# Reading a Nanobody Interface Through Its Variants: A YCII-Related Domain Protein

The target is a YCII-related domain-containing protein from Anaerolineae.

Target sequence: MPAGRICWGCGSKPLLKKVSGTASNRVSGDKPVSEIKYFTYVIHPTRPAMLTEGPTPQEAEIISNHFDYLKALVDQGVGIFVGRTLTTDEHTFGITVFQADSEEAAREIMNGDPAVIAGVMRAELFPFKIVLAGKIP

Starting nanobody, the first reference: EVKLVESGGGLVQPGGSLRLSCAASGSGSYMFTMGWYRQTPGKQRDLVADISSYGRTNYGDSVKGRFTISRDNTKNTVYLQMNSLKPEDTAVYYCYGESFSEEEYWGQGTQVTVSS

Co-folded model of the target and the binder:
């Protein structure tokens, strides 16, 4: 398998529950509650030939750091899932769905990605709603 | 067309070492993942080890700690260092390559025999 699969629902991170309209009804041993907000950022390679002709040594290092960044987000319970298309044309993208307290916080997460910082990937942030989630077979 | 060419197989005594190499050549021969599978007669091919072009590795449980995979992206070549070889490592070892789009490529195989 290339760069490892992302396992939805693996580990201790639960799929976030719908909030039924008041924060007062959702109490656990967790931190004080606000409504959970989801975001996604979508990345595209700035040099598409990286995918078909291979990375430069610098690109390989940056993408390795990028993977570690995404893995840390997932391990911390911030990242919900990470995936990529299996295409190599101009429609190729990667996607990171995650939670954050605000659009400002979400943008800091996107802009903290080593691939975005180094310009190996360009990125765009969107507010996001998880409408349905299935099990990964 | 893409070709994967293996080398380095052979006969070795238990406890010995071998180093396998596999070079990918041809137009579009960059492989996102390269690695090795092995097969004994009558069984399916099993993952031995693989490595991405970004340096991420996976190992089969039976070879962890004894085998080391590496690659040289500039030579489009993957290497498998096999140490502390056991008779159960006897198999045909196939080079494996996978494009970014997960198109699979296989070498013709090289025999490794561990016997006294």
């Amino acid at each position: 398998m290339p760069a490892g699969r992302i396992c939805w629902g693996c580990g201790s991170k639960p799929l976030l529950k719908k909030v039924s309209g008041t924060a007062s009804n959702r109490v656990s041993g967790d931190k004080p509650v606000s409504e959970i907000k989801y975001f996604t950022y979508v990345i595209h390679p700035t040099r598409p030939a990286m995918l078909t002709e291979g990375p430069t040594p610098q690109e390989a290092e940056i993408i390795s750091n990028h993977f570690d960044y995404l893995k840390a987000l997932v391990d911390q319970g911030v990242g919900i899932f990470v995936g990529r298309t299996l295409t190599t044309d101009e429609h190729t993208f990667g996607i990171t769905v995650f939670q954050a307290d605000s659009e400002e916080a979400a943008r800091e997460i996107m802009n903290g990605d080593p691939a975005v910082i180094a310009g190996v990937m360009r990125a765009e942030l969107f507010p996001f709603k998880i409408v349905l989630a299935g099990k990964i077979p | 067309e893409v070709k994967l060419v293996e080398s380095g197989g052979g006969l070795v005594q238990p406890g010995g070492s071998l180093r396998l190499s596999c070079a990918a050549s041809g137009s579009g021969s960059y492989m996102f993942t390269m690695g090795w599978y092995r097969q004994t007669p009558g069984k399916q091919r099993d993952l031995v080890a693989d490595i991405s072009s970004y340096g991420r590795t996976n190992y089969g449980d039976s070879v962890k700690g004894r085998f080391t995979i590496s690659r040289d992206n500039t030579k489009n070549t993957v290497y498998l260092q096999m140490n502390s070889l056991k008779p159960e490592d006897t198999a045909v070892y196939y080079c494996y390559g996978e494009s970014f789009s997960e198109e699979e490529y296989w070498g013709q195989g090289t025999q490794v025999t561990v016997s006294s």

Nothing here was measured: the structures are models, and each reported effect rests on how a structure prediction model rated the interface. Residues are numbered sequentially along each chain.

## 1. Positions 32, 33 and 98

The first variant combined phenylalanine 32 to methionine, threonine 33 to tryptophan (both in CDR1) and glutamate 98 to tryptophan (CDR3). In the reference, Phe32 only grazed the target's Arg84, Glu98 made slight contact with the target's Pro2, and Thr33 had no steady contact.

Scored against the target, the variant showed a large predicted loss in affinity, so the reference stayed as it was. The model could not place the altered binder with confidence, leaving no new contacts to read. The old contacts were too slight to explain so large an effect, and the three mutations cannot be separated.

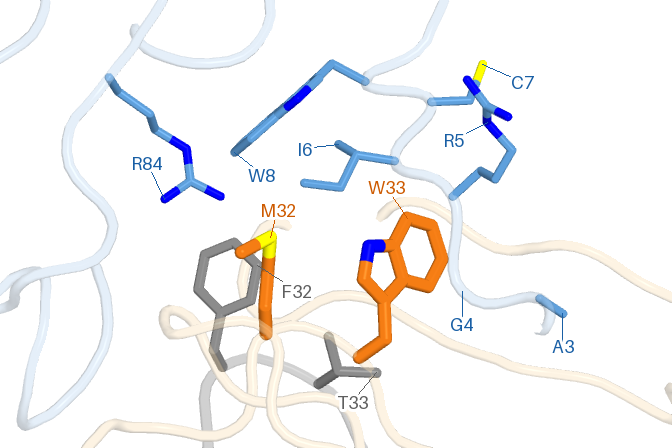
Close-up of phenylalanine 32 to methionine and threonine 33 to tryptophan, with the old side chains in gray, the new ones in orange and target residues, including Arg84 and Trp8, in blue. The close-ups each come from a single predicted structure, whose polar contacts are dashed; the text follows the consensus of the predictions, so the two can differ.

## 2. Positions 30 and 54

This variant carried tyrosine 30 to phenylalanine in CDR1 and tyrosine 54 to tryptophan in CDR2. Tyr30 had packed against the target's Leu51, Thr52, Glu53, Gly54 and Pro55, while Tyr54 had rested on the target's Ala60.

For this variant, binding was expected to be stronger than the reference's, and both mutations were carried forward. The modelled pose shifted. Phe30 kept Glu53, Gly54 and Pro55, and Trp54 covered Ala60, Ile63 and Ser64 on a target helix. Tryptophan's larger aromatic surface probably suited that helix, though the two mutations were not tested apart.

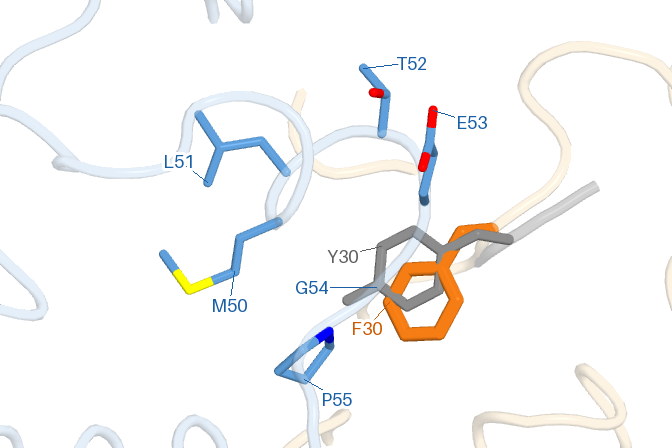
Close-up of tyrosine 30 to phenylalanine beside the target's Leu51, Thr52, Glu53, Gly54 and Pro55.

## 3. Positions 100 and 101

Two neighbors in CDR3 changed: phenylalanine 100 to aspartate and serine 101 to phenylalanine. Phe100 had packed against the target's Leu51, Arg84, Thr87, Thr88 and Thr92, and its backbone had hydrogen-bonded to Arg84. The Ser101 side chain had hydrogen-bonded to the backbone of the target's Leu86.

The pair was predicted to render the binder far less potent at binding the target than the reference, which therefore stood. No trustworthy arrangement emerged from the model. A small, charged aspartate is a poor substitute for an aromatic ring against Leu51, which may be part of the reason.

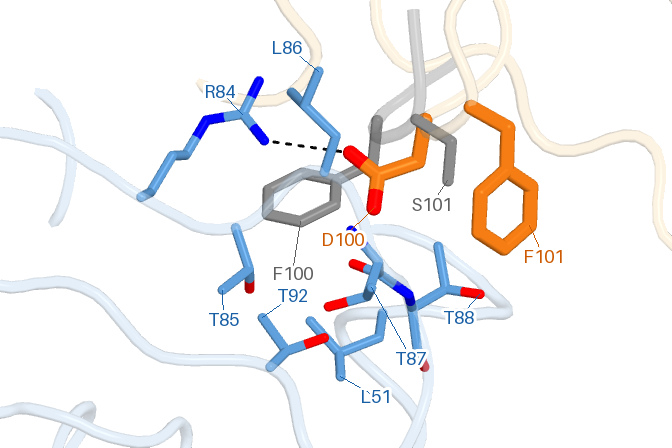
Close-up of phenylalanine 100 to aspartate and serine 101 to phenylalanine, with the target's Leu51, Arg84, Leu86, Thr87 and Thr88 among the residues drawn.

## 4. Positions 56 and 100

Here arginine 56 to threonine in CDR2 was joined by phenylalanine 100 to lysine in CDR3. Arg56 had lain against the target's Phe67. Phe100 still had the broad packing described above, along with its backbone hydrogen bond to Arg84.

With both mutations present, the binder's hold on the target was predicted to loosen greatly, and neither was kept. Again the model gave no dependable pose. Lysine is longer than aspartate but also charged and without a ring, so it too may have served poorly beside Leu51. The part played by threonine 56 remains unknown.

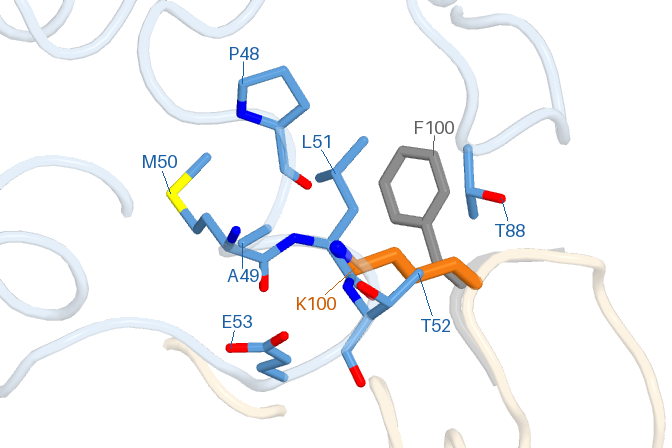
Close-up of phenylalanine 100 to lysine, laid onto the earlier design's pose, near the target's Leu51, Thr52, Glu53 and Thr88.

## 5. Positions 30, 100 and 101

This variant combined phenylalanine 30 to isoleucine, phenylalanine 100 to leucine and serine 101 to arginine. Phe30 had packed on the target's Glu53, Gly54 and Pro55; Phe100 and Ser101 had the contacts already described.

The triple mutation appeared strongly detrimental to predicted binding, and the reference was unchanged. The new side chains could not be placed reliably. Isoleucine and leucine are nonpolar but not aromatic, so losing two rings at once may have mattered. Arginine 101 could equally have contributed.

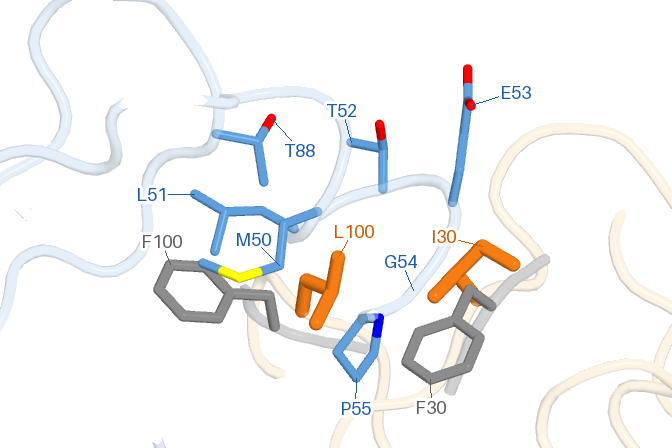
Close-up of phenylalanine 100 to leucine and phenylalanine 30 to isoleucine, laid onto the earlier design's pose, with the target's Leu51, Glu53, Gly54, Pro55 and Thr88 among the residues drawn.

## 6. Positions 32 and 100

The mutations were phenylalanine 32 to aspartate in CDR1 and phenylalanine 100 to tyrosine in CDR3. Phe32 had no steady contact with the target, whereas Phe100 remained packed against Leu51, Arg84, Thr87, Thr88 and Thr92.

Scored against the target, the variant showed a predicted gain in affinity, and both mutations joined the reference. Tyr100 kept the backbone hydrogen bond to Arg84 and all the packing except that on Thr92. Asp32 came just within reach of Arg84. Their opposite charges may have helped, but the contacts do not show which mutation mattered more.

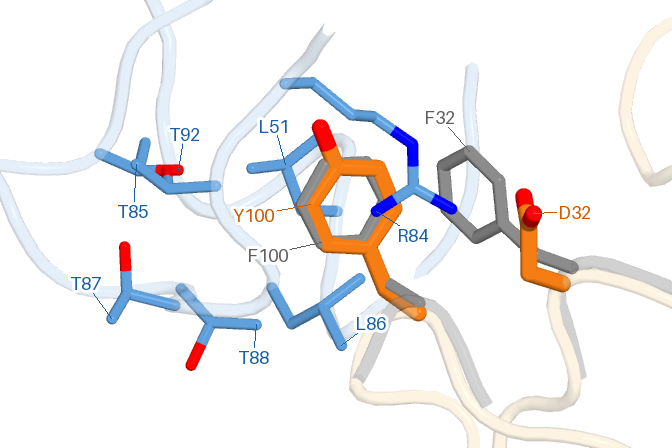
Close-up of phenylalanine 100 to tyrosine and phenylalanine 32 to aspartate, with the target's Leu51, Arg84, Thr87 and Thr88 among the residues drawn.

## 7. Positions 30 and 100

Phenylalanine 30 to leucine was paired with tyrosine 100 to asparagine. In the reference, Phe30 now packed on the target's Thr52, Glu53, Gly54 and Pro55, while Tyr100 held Leu51, Arg84, Thr87 and Thr88.

For this variant, binding was expected to be much weaker than the reference's, and the reference was retained. The binder settled into a different pose, in which Leu30 made only slight contact with Leu51 and Thr88, and Asn100 packed on Leu86. Asparagine is small and polar, so it probably could not replace tyrosine's broad packing.

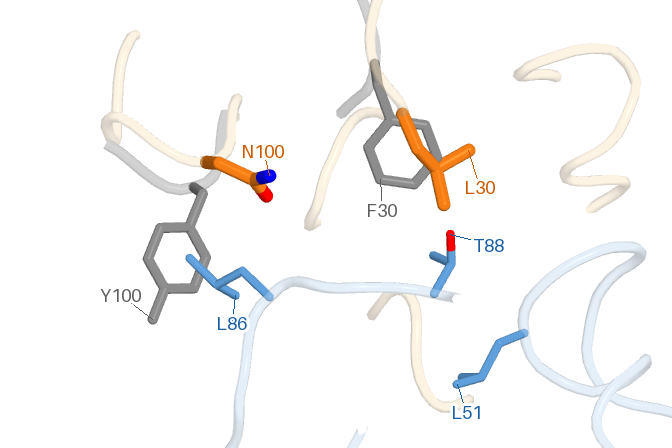
Close-up of tyrosine 100 to asparagine and phenylalanine 30 to leucine, with the old binder laid onto the new pose, near the target's Leu51, Leu86 and Thr88.

## 8. Positions 30, 53 and 102

Three mutations were made: phenylalanine 30 to tyrosine, serine 53 to threonine and glutamate 102 to aspartate. Phe30 had covered the target's Thr52 through Pro55, Ser53 in CDR2 had packed on Pro55, and Glu102 in CDR3 had packed on Leu86.

The trio was predicted to render the binder far less potent at binding the target than the reference, so none was adopted. Tyr30 kept only Gly54 and Pro55, Thr53 lost steady contact, and Asp102 still met Leu86. Elsewhere, Tyr100 lost Thr87, while Asp32 gained a salt bridge with Arg84. That added charge pairing evidently did not offset the reduced packing, if packing was the cause.

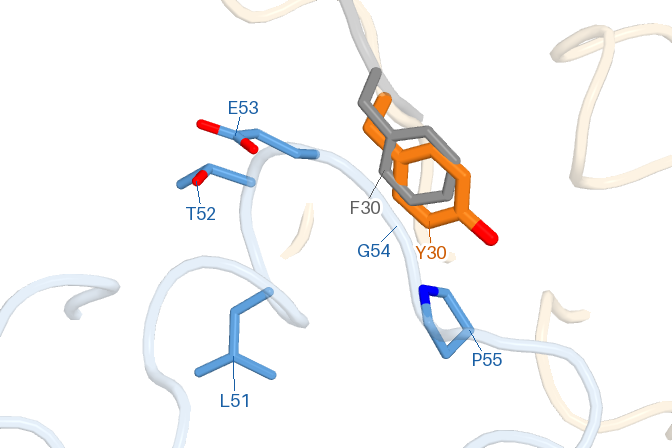
Close-up of phenylalanine 30 to tyrosine beside the target's Leu51, Thr52, Glu53, Gly54 and Pro55.

## 9. Positions 30 and 101

This variant joined phenylalanine 30 to leucine with serine 101 to glycine. Phe30 had packed along the target's Thr52, Glu53, Gly54 and Pro55, and the side chain of Ser101 had hydrogen-bonded to the backbone of Leu86.

With these mutations present, the binder's hold on the target was predicted to loosen greatly; the reference stood. The pose changed, and neither new residue kept a steady contact. Glycine has no side chain with which to make serine's hydrogen bond, a likely contributor, although leucine 30 changed at the same time.

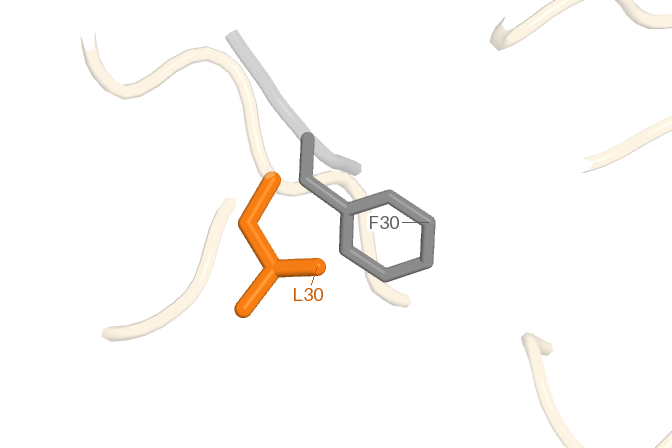
Close-up of phenylalanine 30 to leucine, with the old binder laid onto the new pose and no target residue close enough to be drawn.

## 10. Positions 100 and 102

The CDR3 mutations were tyrosine 100 to tryptophan and glutamate 102 to phenylalanine. Tyr100 had packed on the target's Leu51, Arg84, Thr87 and Thr88, with its backbone bonded to Arg84. Glu102 had packed on Leu86.

The pair appeared strongly detrimental to predicted binding, and neither mutation was kept. Yet Trp100 still packed on Leu51, Arg84 and Thr88, retained the backbone bond to Arg84 and added a side-chain hydrogen bond to the backbone of Thr87. Phe102 stayed on Leu86. These contacts do not explain the drop.

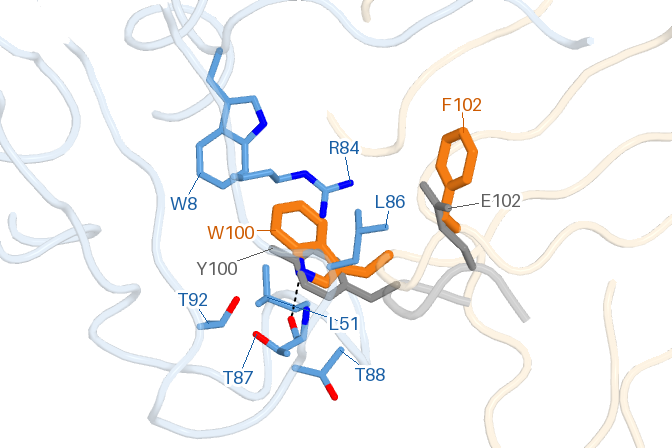
Close-up of tyrosine 100 to tryptophan and glutamate 102 to phenylalanine, with the target's Leu51, Arg84, Leu86, Thr87 and Thr88 among the residues drawn.

## 11. Positions 30, 50 and 101

The mutations were phenylalanine 30 to tryptophan, aspartate 50 to threonine in CDR2 and serine 101 to isoleucine. Phe30 had covered Thr52 through Pro55 on the target, Asp50 had no steady contact, and Ser101 had its side-chain hydrogen bond to the backbone of Leu86.

Scored against the target, the variant showed a predicted gain in affinity, and all three mutations were carried forward. Trp30 packed on the same four residues, Thr50 still touched nothing steadily, and Ile101 packed on Leu86 and Thr87. Isoleucine's nonpolar side chain may suit Leu86, but the gain cannot be assigned to one mutation.

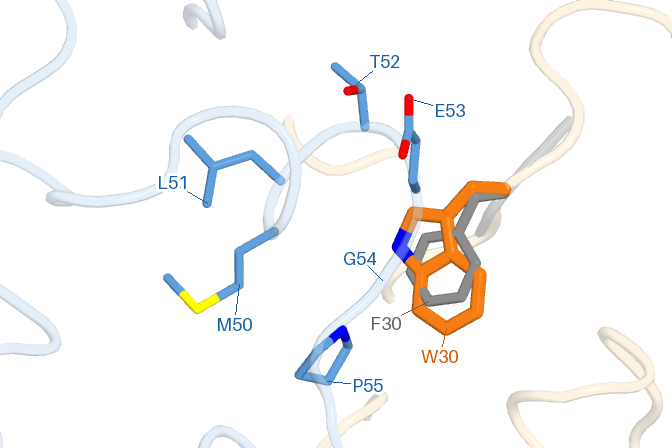
Close-up of phenylalanine 30 to tryptophan, with the target's Thr52, Glu53, Gly54 and Pro55 among the residues drawn.

## 12. Positions 98, 100 and 101

Glutamate 98 to arginine, tyrosine 100 to serine and isoleucine 101 to valine were combined. Glu98 had no steady contact. Tyr100 had packed on the target's Leu51, Arg84, Thr87 and Thr88, and Ile101 on Leu86 and Thr87.

For this variant, binding was expected to be weaker than the reference's, which was kept. Arg98 also found no steady contact, and Val101 preserved both of isoleucine's. Ser100 packed only on Leu51, though its side chain hydrogen-bonded to that residue's backbone and its own backbone still bonded to Arg84. Serine is probably too small to replace tyrosine's packing.

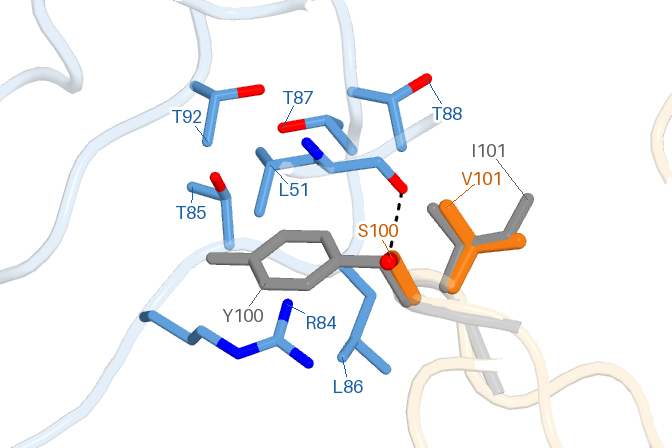
Close-up of tyrosine 100 to serine and isoleucine 101 to valine, with the target's Leu51, Arg84, Leu86, Thr87 and Thr88 among the residues drawn.

## 13. Positions 54, 100 and 101

This variant carried tryptophan 54 to tyrosine, tyrosine 100 to phenylalanine and isoleucine 101 to methionine. Trp54 had packed on the target's Ala60, Ile63, Ser64 and Phe67; Tyr100 and Ile101 had the contacts just described.

The trio was predicted to render the binder less potent at binding the target than the reference, which remained in place. Tyr54 kept all four neighbors, Phe100 lost only Thr87, and Met101 added Thr88. Arg56 gave up its packing on Phe67 for hydrogen bonds to Ser64 and a salt bridge with Asp68. With contacts both gained and lost, the cause stays open.

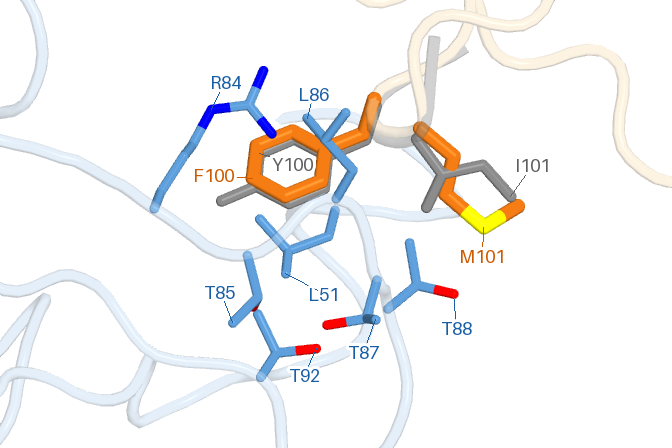
Close-up of tyrosine 100 to phenylalanine and isoleucine 101 to methionine, with the target's Leu51, Arg84, Leu86, Thr87 and Thr88 among the residues drawn.

## 14. Positions 100 and 101

Tyrosine 100 to glutamine was combined with isoleucine 101 to tryptophan. Tyr100 had packed on the target's Leu51, Arg84, Thr87 and Thr88, and Ile101 on Leu86 and Thr87.

With both mutations present, the binder's hold on the target was predicted to loosen greatly, so the reference did not change. Gln100 hydrogen-bonded to Arg84 but packed only on Thr88, which was also Trp101's sole partner. Asp32 gained a salt bridge with Arg84. Glutamine has no aromatic ring, and the new polar contacts probably did not make up for the lost packing on Leu51 and Leu86.

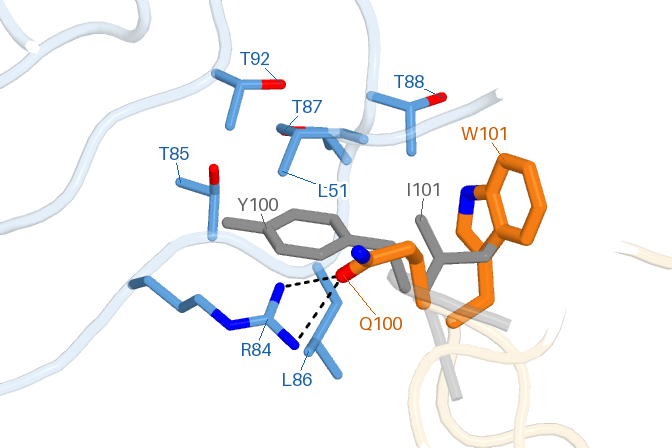
Close-up of tyrosine 100 to glutamine and isoleucine 101 to tryptophan, with the target's Leu51, Arg84, Leu86, Thr87 and Thr88 among the residues drawn.

## 15. Positions 53, 100 and 101

The mutations were serine 53 to tyrosine, tyrosine 100 to aspartate and isoleucine 101 to histidine. Ser53 had packed on the target's Pro55, while Tyr100 and Ile101 had kept their packing across Leu51, Arg84, Leu86, Thr87 and Thr88.

The triple mutation appeared strongly detrimental to predicted binding, and the reference was left intact. The model offered no reliable placement for the new side chains. Aspartate lacks tyrosine's aromatic surface, a plausible contributor, but the effects of the other two mutations cannot be separated from it.

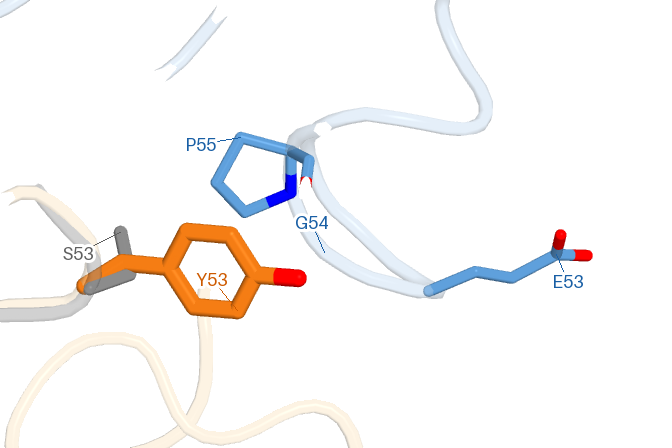
Close-up of serine 53 to tyrosine, laid onto the earlier design's pose, near the target's Glu53, Gly54 and Pro55.

## The final design

The overall best was the variant from section 11. It differs from the starting nanobody by tyrosine 30 to tryptophan, phenylalanine 32 to aspartate, aspartate 50 to threonine, tyrosine 54 to tryptophan, phenylalanine 100 to tyrosine and serine 101 to isoleucine. Its predicted binding was far stronger than the start's, and its modelled interface was confident.

Final sequence: EVKLVESGGGLVQPGGSLRLSCAASGSGSWMDTMGWYRQTPGKQRDLVATISSWGRTNYGDSVKGRFTISRDNTKNTVYLQMNSLKPEDTAVYYCYGESYIEEEYWGQGTQVTVSS

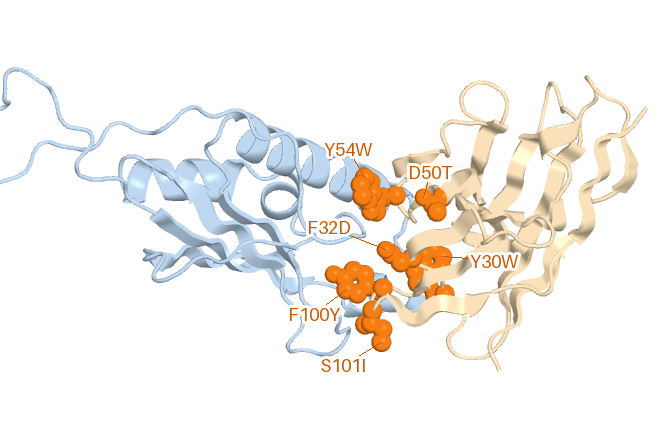
The whole final complex, with the target in pale blue, the binder in pale orange and the side chains that differ from the start as orange spheres.

## What this target wants from a binder

The predictions favor a broad aromatic residue at binder position 30, over the target's Thr52 to Pro55. Tryptophan was in the best design, while every variant with leucine or isoleucine there fell far behind, always alongside other mutations. At position 54, tryptophan is favored against the helix residues Ala60, Ile63, Ser64 and Phe67.

Position 100 calls for tyrosine, packed on Leu51, Arg84, Thr87 and Thr88. Charged or small polar replacements are best avoided, as are leucine and glutamine; even tryptophan came with a large predicted loss, though Glu102 had changed too. At position 101, isoleucine is favored against Leu86 and Thr87. Variants with valine or methionine were weaker, and those with glycine, arginine, histidine or a large aromatic much weaker, but none was tested alone.

Ser53, Arg56 and Glu102 are sensibly left alone, since every variant that changed one of them was predicted to bind far less well. Asp32 may help through its charge near Arg84, yet a salt bridge there did not rescue variants that had lost packing. The predictions favor securing the packed surface first and treating added polar contacts as secondary.